Researcher: The target is conglutin from Arachis hypogaea: MRRERGRQGDSSSCERQVDRVNLKPCEQHIMQRIMGEQEQYDSYDIRSTRSSDQQQRCCDELNEMENTQRCMCEALQQIMENQCDRLQDRQMVQQFKRELMNLPQQCNFRAPQRCDLDVSGGRC

The starting antibody Fv, numbered sequentially along each chain, is: VH: QVQLVQSGAEVKKPGASVKVSCKAFGYTFTVYFIHWVRQAPGQGLEWVGWINGKNGKTNYAQKFQGRVTMTRDTSISTAYMELSRLRSDDTAVYYCARDTILFGMLFIWGQGTMVTVSS VL: DIQMTQSPSSVSASVGDRVTIACRASESVRYQLNWYQQRPGKAPQLLIYADDDLASGVPSRFSGSGSGTDFTLTINSLQPEDFATYYCQQSHRGTSTFGGGTKLEIK

A model of the two together, with the target as the first chain:
Amino acid sequence: MRRERGRQGDSSSCERQVDRVNLKPCEQHIMQRIMGEQEQYDSYDIRSTRSSDQQQRCCDELNEMENTQRCMCEALQQIMENQCDRLQDRQMVQQFKRELMNLPQQCNFRAPQRCDLDVSGGRC
Amino acid sequence: QVQLVQSGAEVKKPGASVKVSCKAFGYTFTVYFIHWVRQAPGQGLEWVGWINGKNGKTNYAQKFQGRVTMTRDTSISTAYMELSRLRSDDTAVYYCARDTILFGMLFIWGQGTMVTVSS
Amino acid sequence: DIQMTQSPSSVSASVGDRVTIACRASESVRYQLNWYQQRPGKAPQLLIYADDDLASGVPSRFSGSGSGTDFTLTINSLQPEDFATYYCQQSHRGTSTFGGGTKLEIK
């Protein structure tokens, strides 16, 4: 059936491309940036997730998408949604959004135009 | 080091309330959430809810809405869980645990507080 | 609330065996599935976080796998200290739910 083949093999959908990559390193990298290197967070929050290692792993995962530049906004939106409920206050939300918009350039992509990061029905 | 120390065991009658405390050591209390998890004898773990250490916002499991109240006192780095209208099936060990913000994992646990509800 | 179904409820195995424990979520909890070990009379201890990452100090014979709704904890080459109860836990969307637990007993 064309419907089933399109669903399983449709590589043009940004939602599907984003689903196929591991965004954990991206989330860890950004959370470490906004939490800082500071003493507030114990070694278990940081030990397996050193920022420089996670940045490169994040960029590698984003490059695994078929059309990373076209699907970048959807990837950033998914990262925001995944972490939205863990951000303790509005200041942290805004900080996360700022770091998230810096991520494409850190991975040598152009920042997407008009990428709305007010996800989860405006909760973030 | 980082630890959570809970108040001692309690014996209550049905219909009463209990308030369990959880004092935090070795970290900035306001940076993390405190979760409460209970375990009836011979049973599994049951999430009760969390409190945001910074602003006191709470989120309770639906089962406990209307009976549980979580509070905290940032001046003494202490979280509290109060459960009202106790029944015999509230008999359990009550744990506090700190999440780590990343991935919602509960790495640091208190020693547990036994609450026994009996006639 | 997200429901977590854990299976089996108990398993008997011998030292050296390979054991798998399954956990199924009623909706996707990607990156927010954790595993705990609990010995009698003790608080739970974290084994696996974020679906498949080992917690500090956990032996490499433990591994997590799965995605979205279906997750597996695997213990390769069981050791005597591994006979305990195991729980999965989801932490998605600001709530938390534990699976029903799996008691691992010596055969």

Modeller: All structures and binding outcomes here are computed predictions rather than measurements.

Researcher: Does the mutant with VH M105D and VL S91Y gain or lose affinity?

Modeller: It is predicted to lose a great deal. In the starting template, VH Met105 has no consistent contact and VL Ser91 only grazes target Arg86. The mutant cannot be placed reliably, so contacts don't explain the loss.

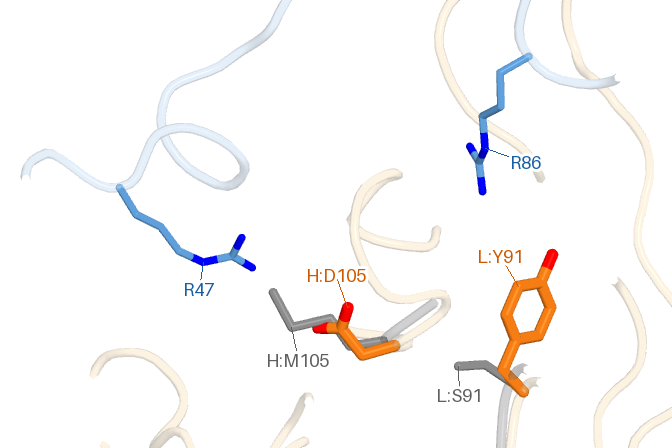
VH M105D and VL S91Y near target Arg47 and Arg86, with old side chains gray, new ones orange and target residues blue. Dashes in these pictures mark polar contacts in a single prediction; some don't hold up in repeat predictions, and the text doesn't count them.

Researcher: Does VH K54Y improve complementarity at the interface?

Modeller: No, predicted binding worsens sharply. VH Lys54 forms a salt bridge with target Asp89, which neutral tyrosine cannot do. That charge pair probably matters, though the mutant has no dependable pose to inspect.

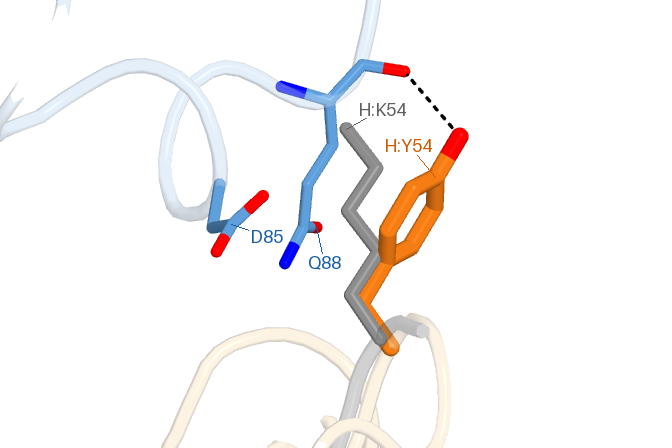
VH K54Y with target Asp85 and Gln88.

Researcher: Tell me if VL Q32S compromises binding.

Modeller: It doesn't; it strengthens predicted binding, and this mutant becomes the template. The glutamine hydrogen-bonds to the backbone of target Asn82 and rests against target Arg86, whereas serine hydrogen-bonds to that arginine. The smaller side chain may let neighbouring loops settle: VH Ile101 gains contact with target Met31 and moves its backbone hydrogen bond from target Arg86 to Gln83.

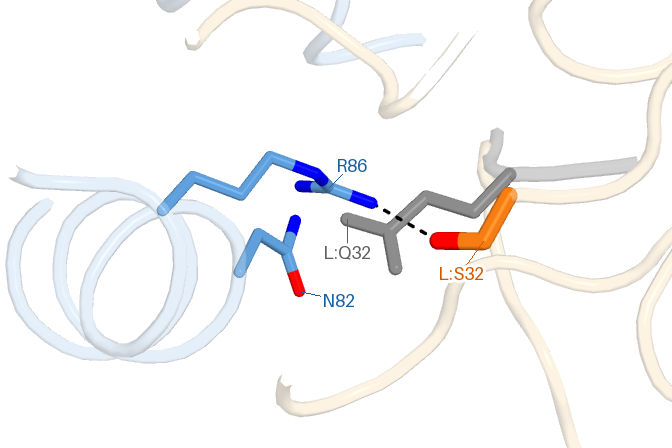
VL Q32S with target Asn82 and Arg86.

Researcher: Would you expect VH F103K with VL Y31H to help engage the target?

Modeller: No, I expect them to hinder engagement. VH Phe103 lies against target Lys24, while the lysine instead pairs with target Asp85. VL His31 loses the tyrosine's packing against target Leu23, Lys24 and Glu27, and sits by Val21 and Asn22. The binder shifts and sheds contacts with target Gln88, but this pair alone can't apportion blame.

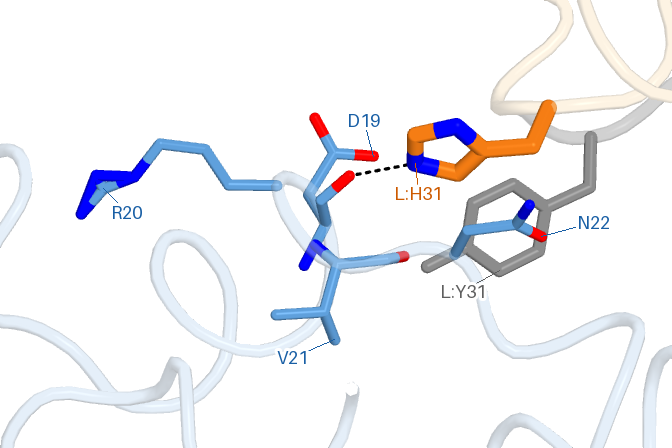
VL Y31H with target Asp19, Val21 and Asn22.

Researcher: Is the binder worse than the template after VH F103K alone?

Modeller: No, it is predicted to bind about the same, so the template stays. The new salt bridge to target Asp85 may offset lost contacts with target Lys24 and Gln88 as the pose moves. This suggests that VL Y31H carries a cost in the previous pairing.

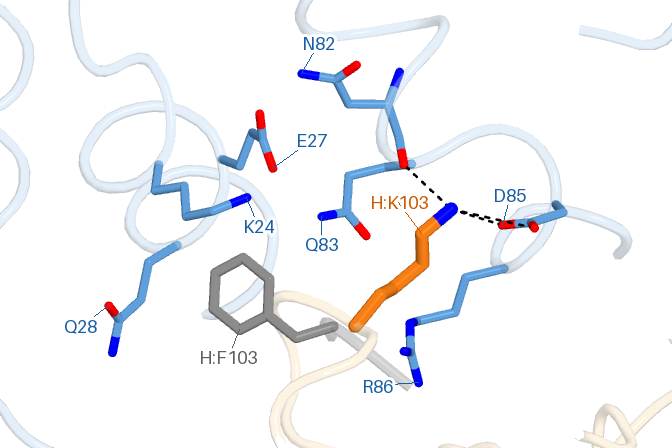
VH F103K with target Lys24, Asn82, Asp85 and Arg86.

Researcher: Do VH I101F and VL Y31H together favour binding or disfavour it?

Modeller: They disfavour it in the prediction. VH Ile101 nestles against target Met31, Met35, Arg86 and Met92. Phenylalanine keeps two of those methionines and reaches target Tyr41 and Gln88, but the backbone bond to target Gln83 disappears. The ring may fit less well, although VL His31 also gives up packing against target Leu23 and Glu27.

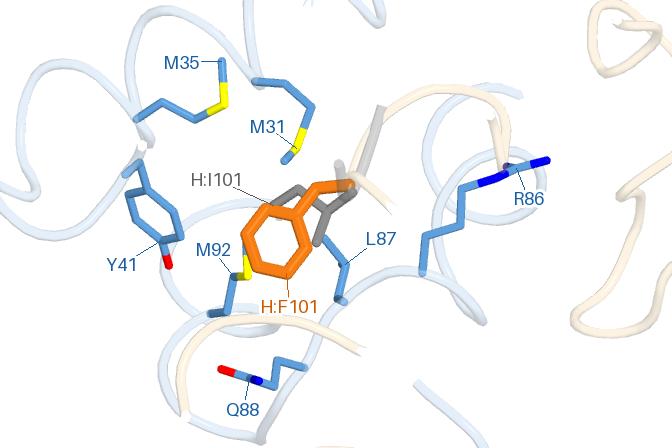
VH I101F with target Met31, Met35, Tyr41 and Met92.

Researcher: Tell me whether the mutant with VH L102H and VH M105Y gains or loses affinity.

Modeller: Its predicted affinity falls steeply. VH Leu102 lies along target Glu27, Gln28 and Met31, and VH Met105 touches target Asp45 in this template. Replacing two aliphatic side chains with rigid, more polar rings could spoil that fit, but no reliable pose emerges to show how.

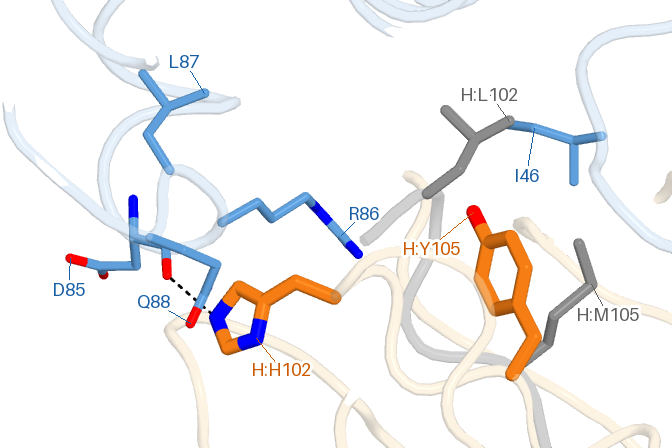
VH L102H and VH M105Y with target Ile46, Asp85, Arg86 and Gln88.

Researcher: Does VH I101P with VL Y31H improve complementarity?

Modeller: No, modelled binding worsens. The proline touches only target Gln32 and Met35, and the backbone bond to target Gln83 is gone, perhaps because proline has no amide hydrogen to donate. VL His31 again moves to target Val21 and Asn22 in a shifted pose, so either mutation could contribute.

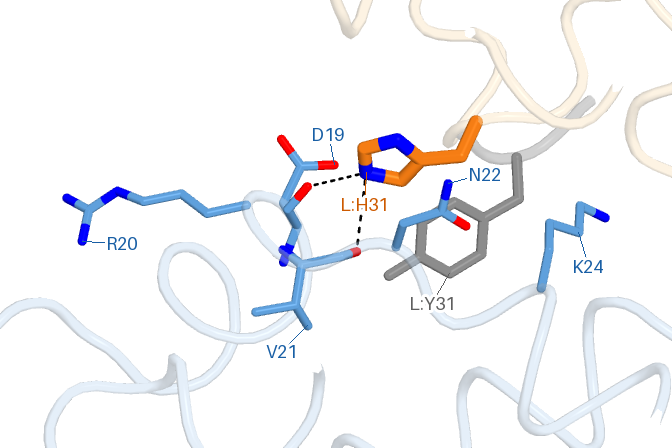
VL Y31H with target Asp19, Val21, Asn22 and Lys24.

Researcher: Tell me if VL Y31H with VL D52S compromises binding.

Modeller: It doesn't; predicted binding strengthens, and both mutations join the template. VL His31 hydrogen-bonds to the target backbone at Asp19 and Val21, where tyrosine uses Val21 and Leu23. VL Ser52 gives up the aspartate's salt bridge to target Lys24. The binder repositions, adding VH contacts with target Asp45, Asp85 and Arg86. Releasing the bridge may allow a pose that suits histidine, but neither mutation is seen alone.

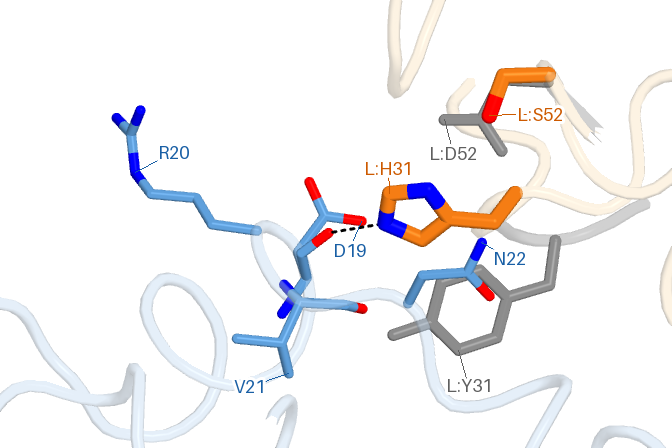
VL Y31H and VL D52S with target Asp19, Val21 and Asn22.

Researcher: Would you expect VH G53P with VH F103K to help engagement?

Modeller: No, I expect them to hinder it severely. VH Gly53 brushes target Gln88, while proline makes no lasting contact. VH Phe103 now rests on target Arg86, with a backbone bond to target Gln83. Lysine exchanges that bond for links to target Asn82 and Asp85, and VH Thr30 and Val31 lose their bonds to target Gln88. Those losses may matter, but can't be assigned to one mutation.

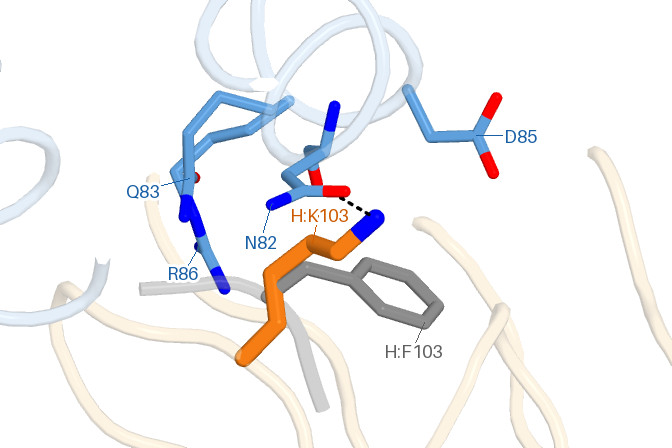
VH F103K with target Asn82, Gln83, Asp85 and Arg86.

Researcher: Is the binder worse than the template after VH N52D?

Modeller: No, predicted binding is about the same, and the template keeps asparagine. Aspartate still hydrogen-bonds to the side chain of target Gln88 but loses the bond to its backbone, plausibly because it lacks asparagine's donor group. New contacts from VH Thr28 to target Glu39 and Tyr41 may compensate.

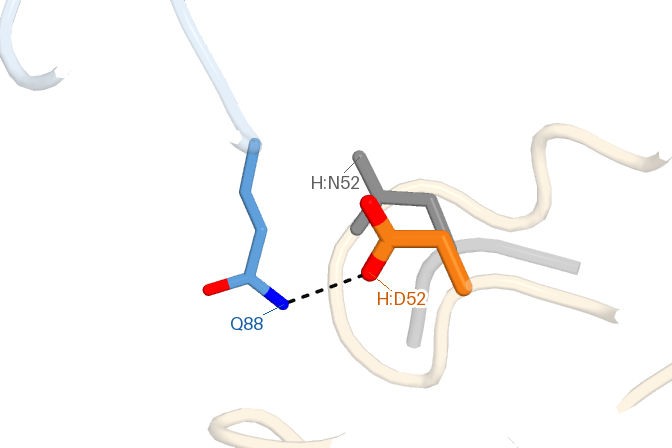
VH N52D with target Gln88.

Researcher: Does VH W50E favour binding or disfavour it?

Modeller: It strongly disfavours modelled binding. VH Trp50 only skims target Asp85, and glutamate gains a salt bridge to target Arg86. Yet the pose changes, and VH Thr30 and Val31 lose contacts with target Gln88, Met35 and Arg86. The large ring may support the surrounding loops in a way that a charge pair cannot replace.

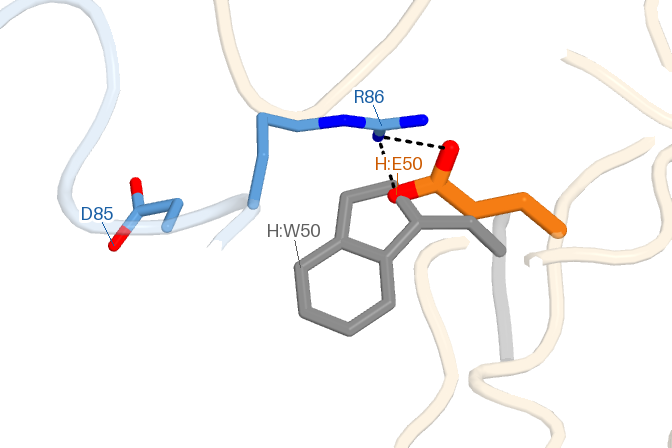
VH W50E with target Asp85 and Arg86.

Researcher: Does the mutant with VH F103K and VH F107L gain or lose affinity?

Modeller: It is predicted to lose heavily. The lysine again pairs with target Asp85, while backbone bonds to target Gln83 and Gln88 vanish. VH Phe107 contacts target Tyr44 and Asp45, but leucine keeps only the aspartate. Losing aromatic packing may add to the cost, though the two effects aren't separated.

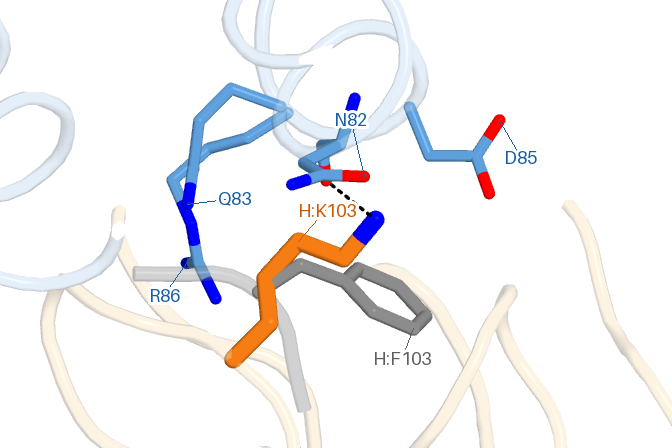
VH F103K beside target Asn82, Gln83, Asp85 and Arg86.

Researcher: Does VH G53P with VL D51A improve complementarity?

Modeller: Yes, predicted binding improves slightly, and both enter the template. VH Pro53, like glycine, only grazes target Gln88, and neither VL Asp51 nor its replacement holds a target contact. VH Tyr32 gains packing against target Asp42 while some other contacts fade, so the contacts offer no clear explanation.

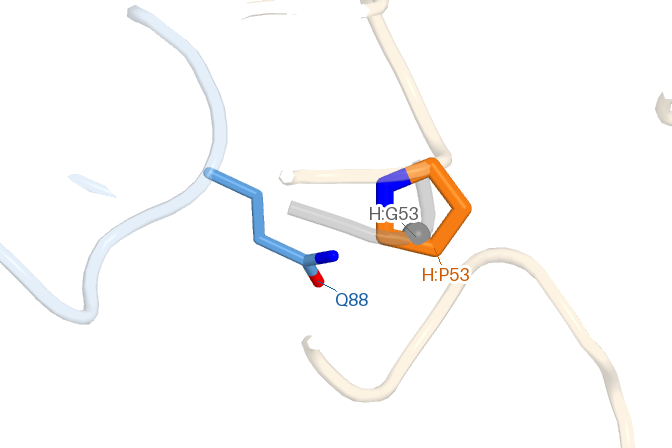
VH G53P with target Gln88.

Researcher: Which design is best overall?

Modeller: This last template, carrying VH G53P and VL Y31H, Q32S, D51A and D52S. It is predicted to bind far better than the start, with a confidently modelled interface: VH: QVQLVQSGAEVKKPGASVKVSCKAFGYTFTVYFIHWVRQAPGQGLEWVGWINPKNGKTNYAQKFQGRVTMTRDTSISTAYMELSRLRSDDTAVYYCARDTILFGMLFIWGQGTMVTVSS VL: DIQMTQSPSSVSASVGDRVTIACRASESVRHSLNWYQQRPGKAPQLLIYAASDLASGVPSRFSGSGSGTDFTLTINSLQPEDFATYYCQQSHRGTSTFGGGTKLEIK

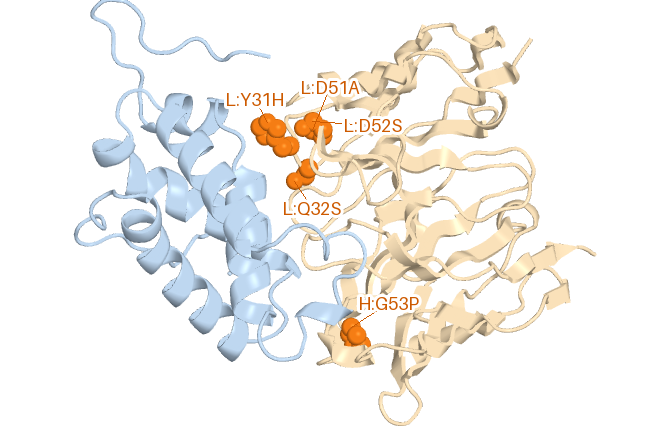
The final complex, with the target pale blue, the binder pale orange and the side chains that differ from the start as orange spheres.

Researcher: What does this target want from a binder?

Modeller: The predictions favour a close grip on the target stretch from Asp85 to Asp89. VH Asp99 and Lys54 supply opposite charges for target Arg86 and Asp89, VH Phe33 and Phe103 provide aromatic packing, and VH Thr30, Asn52 and Asn55 hydrogen-bond to target Gln88. Aliphatic VH Ile101 and Leu102 suit the target helix around Met31, while aromatic VH Phe107 meets target Tyr44.

In VL, the predictions favour a small polar residue at position 32, and His31 when accompanied by Ser52, while VL Arg30 pairs with target Asp19.

They argue against tyrosine at VH 54, glutamate at VH 50, and the paired mutations that alter VH 101, 102, 103, 105 or 107. An added salt bridge brings no predicted gain in these mutants when hydrogen bonds to target Gln88 are lost along with it.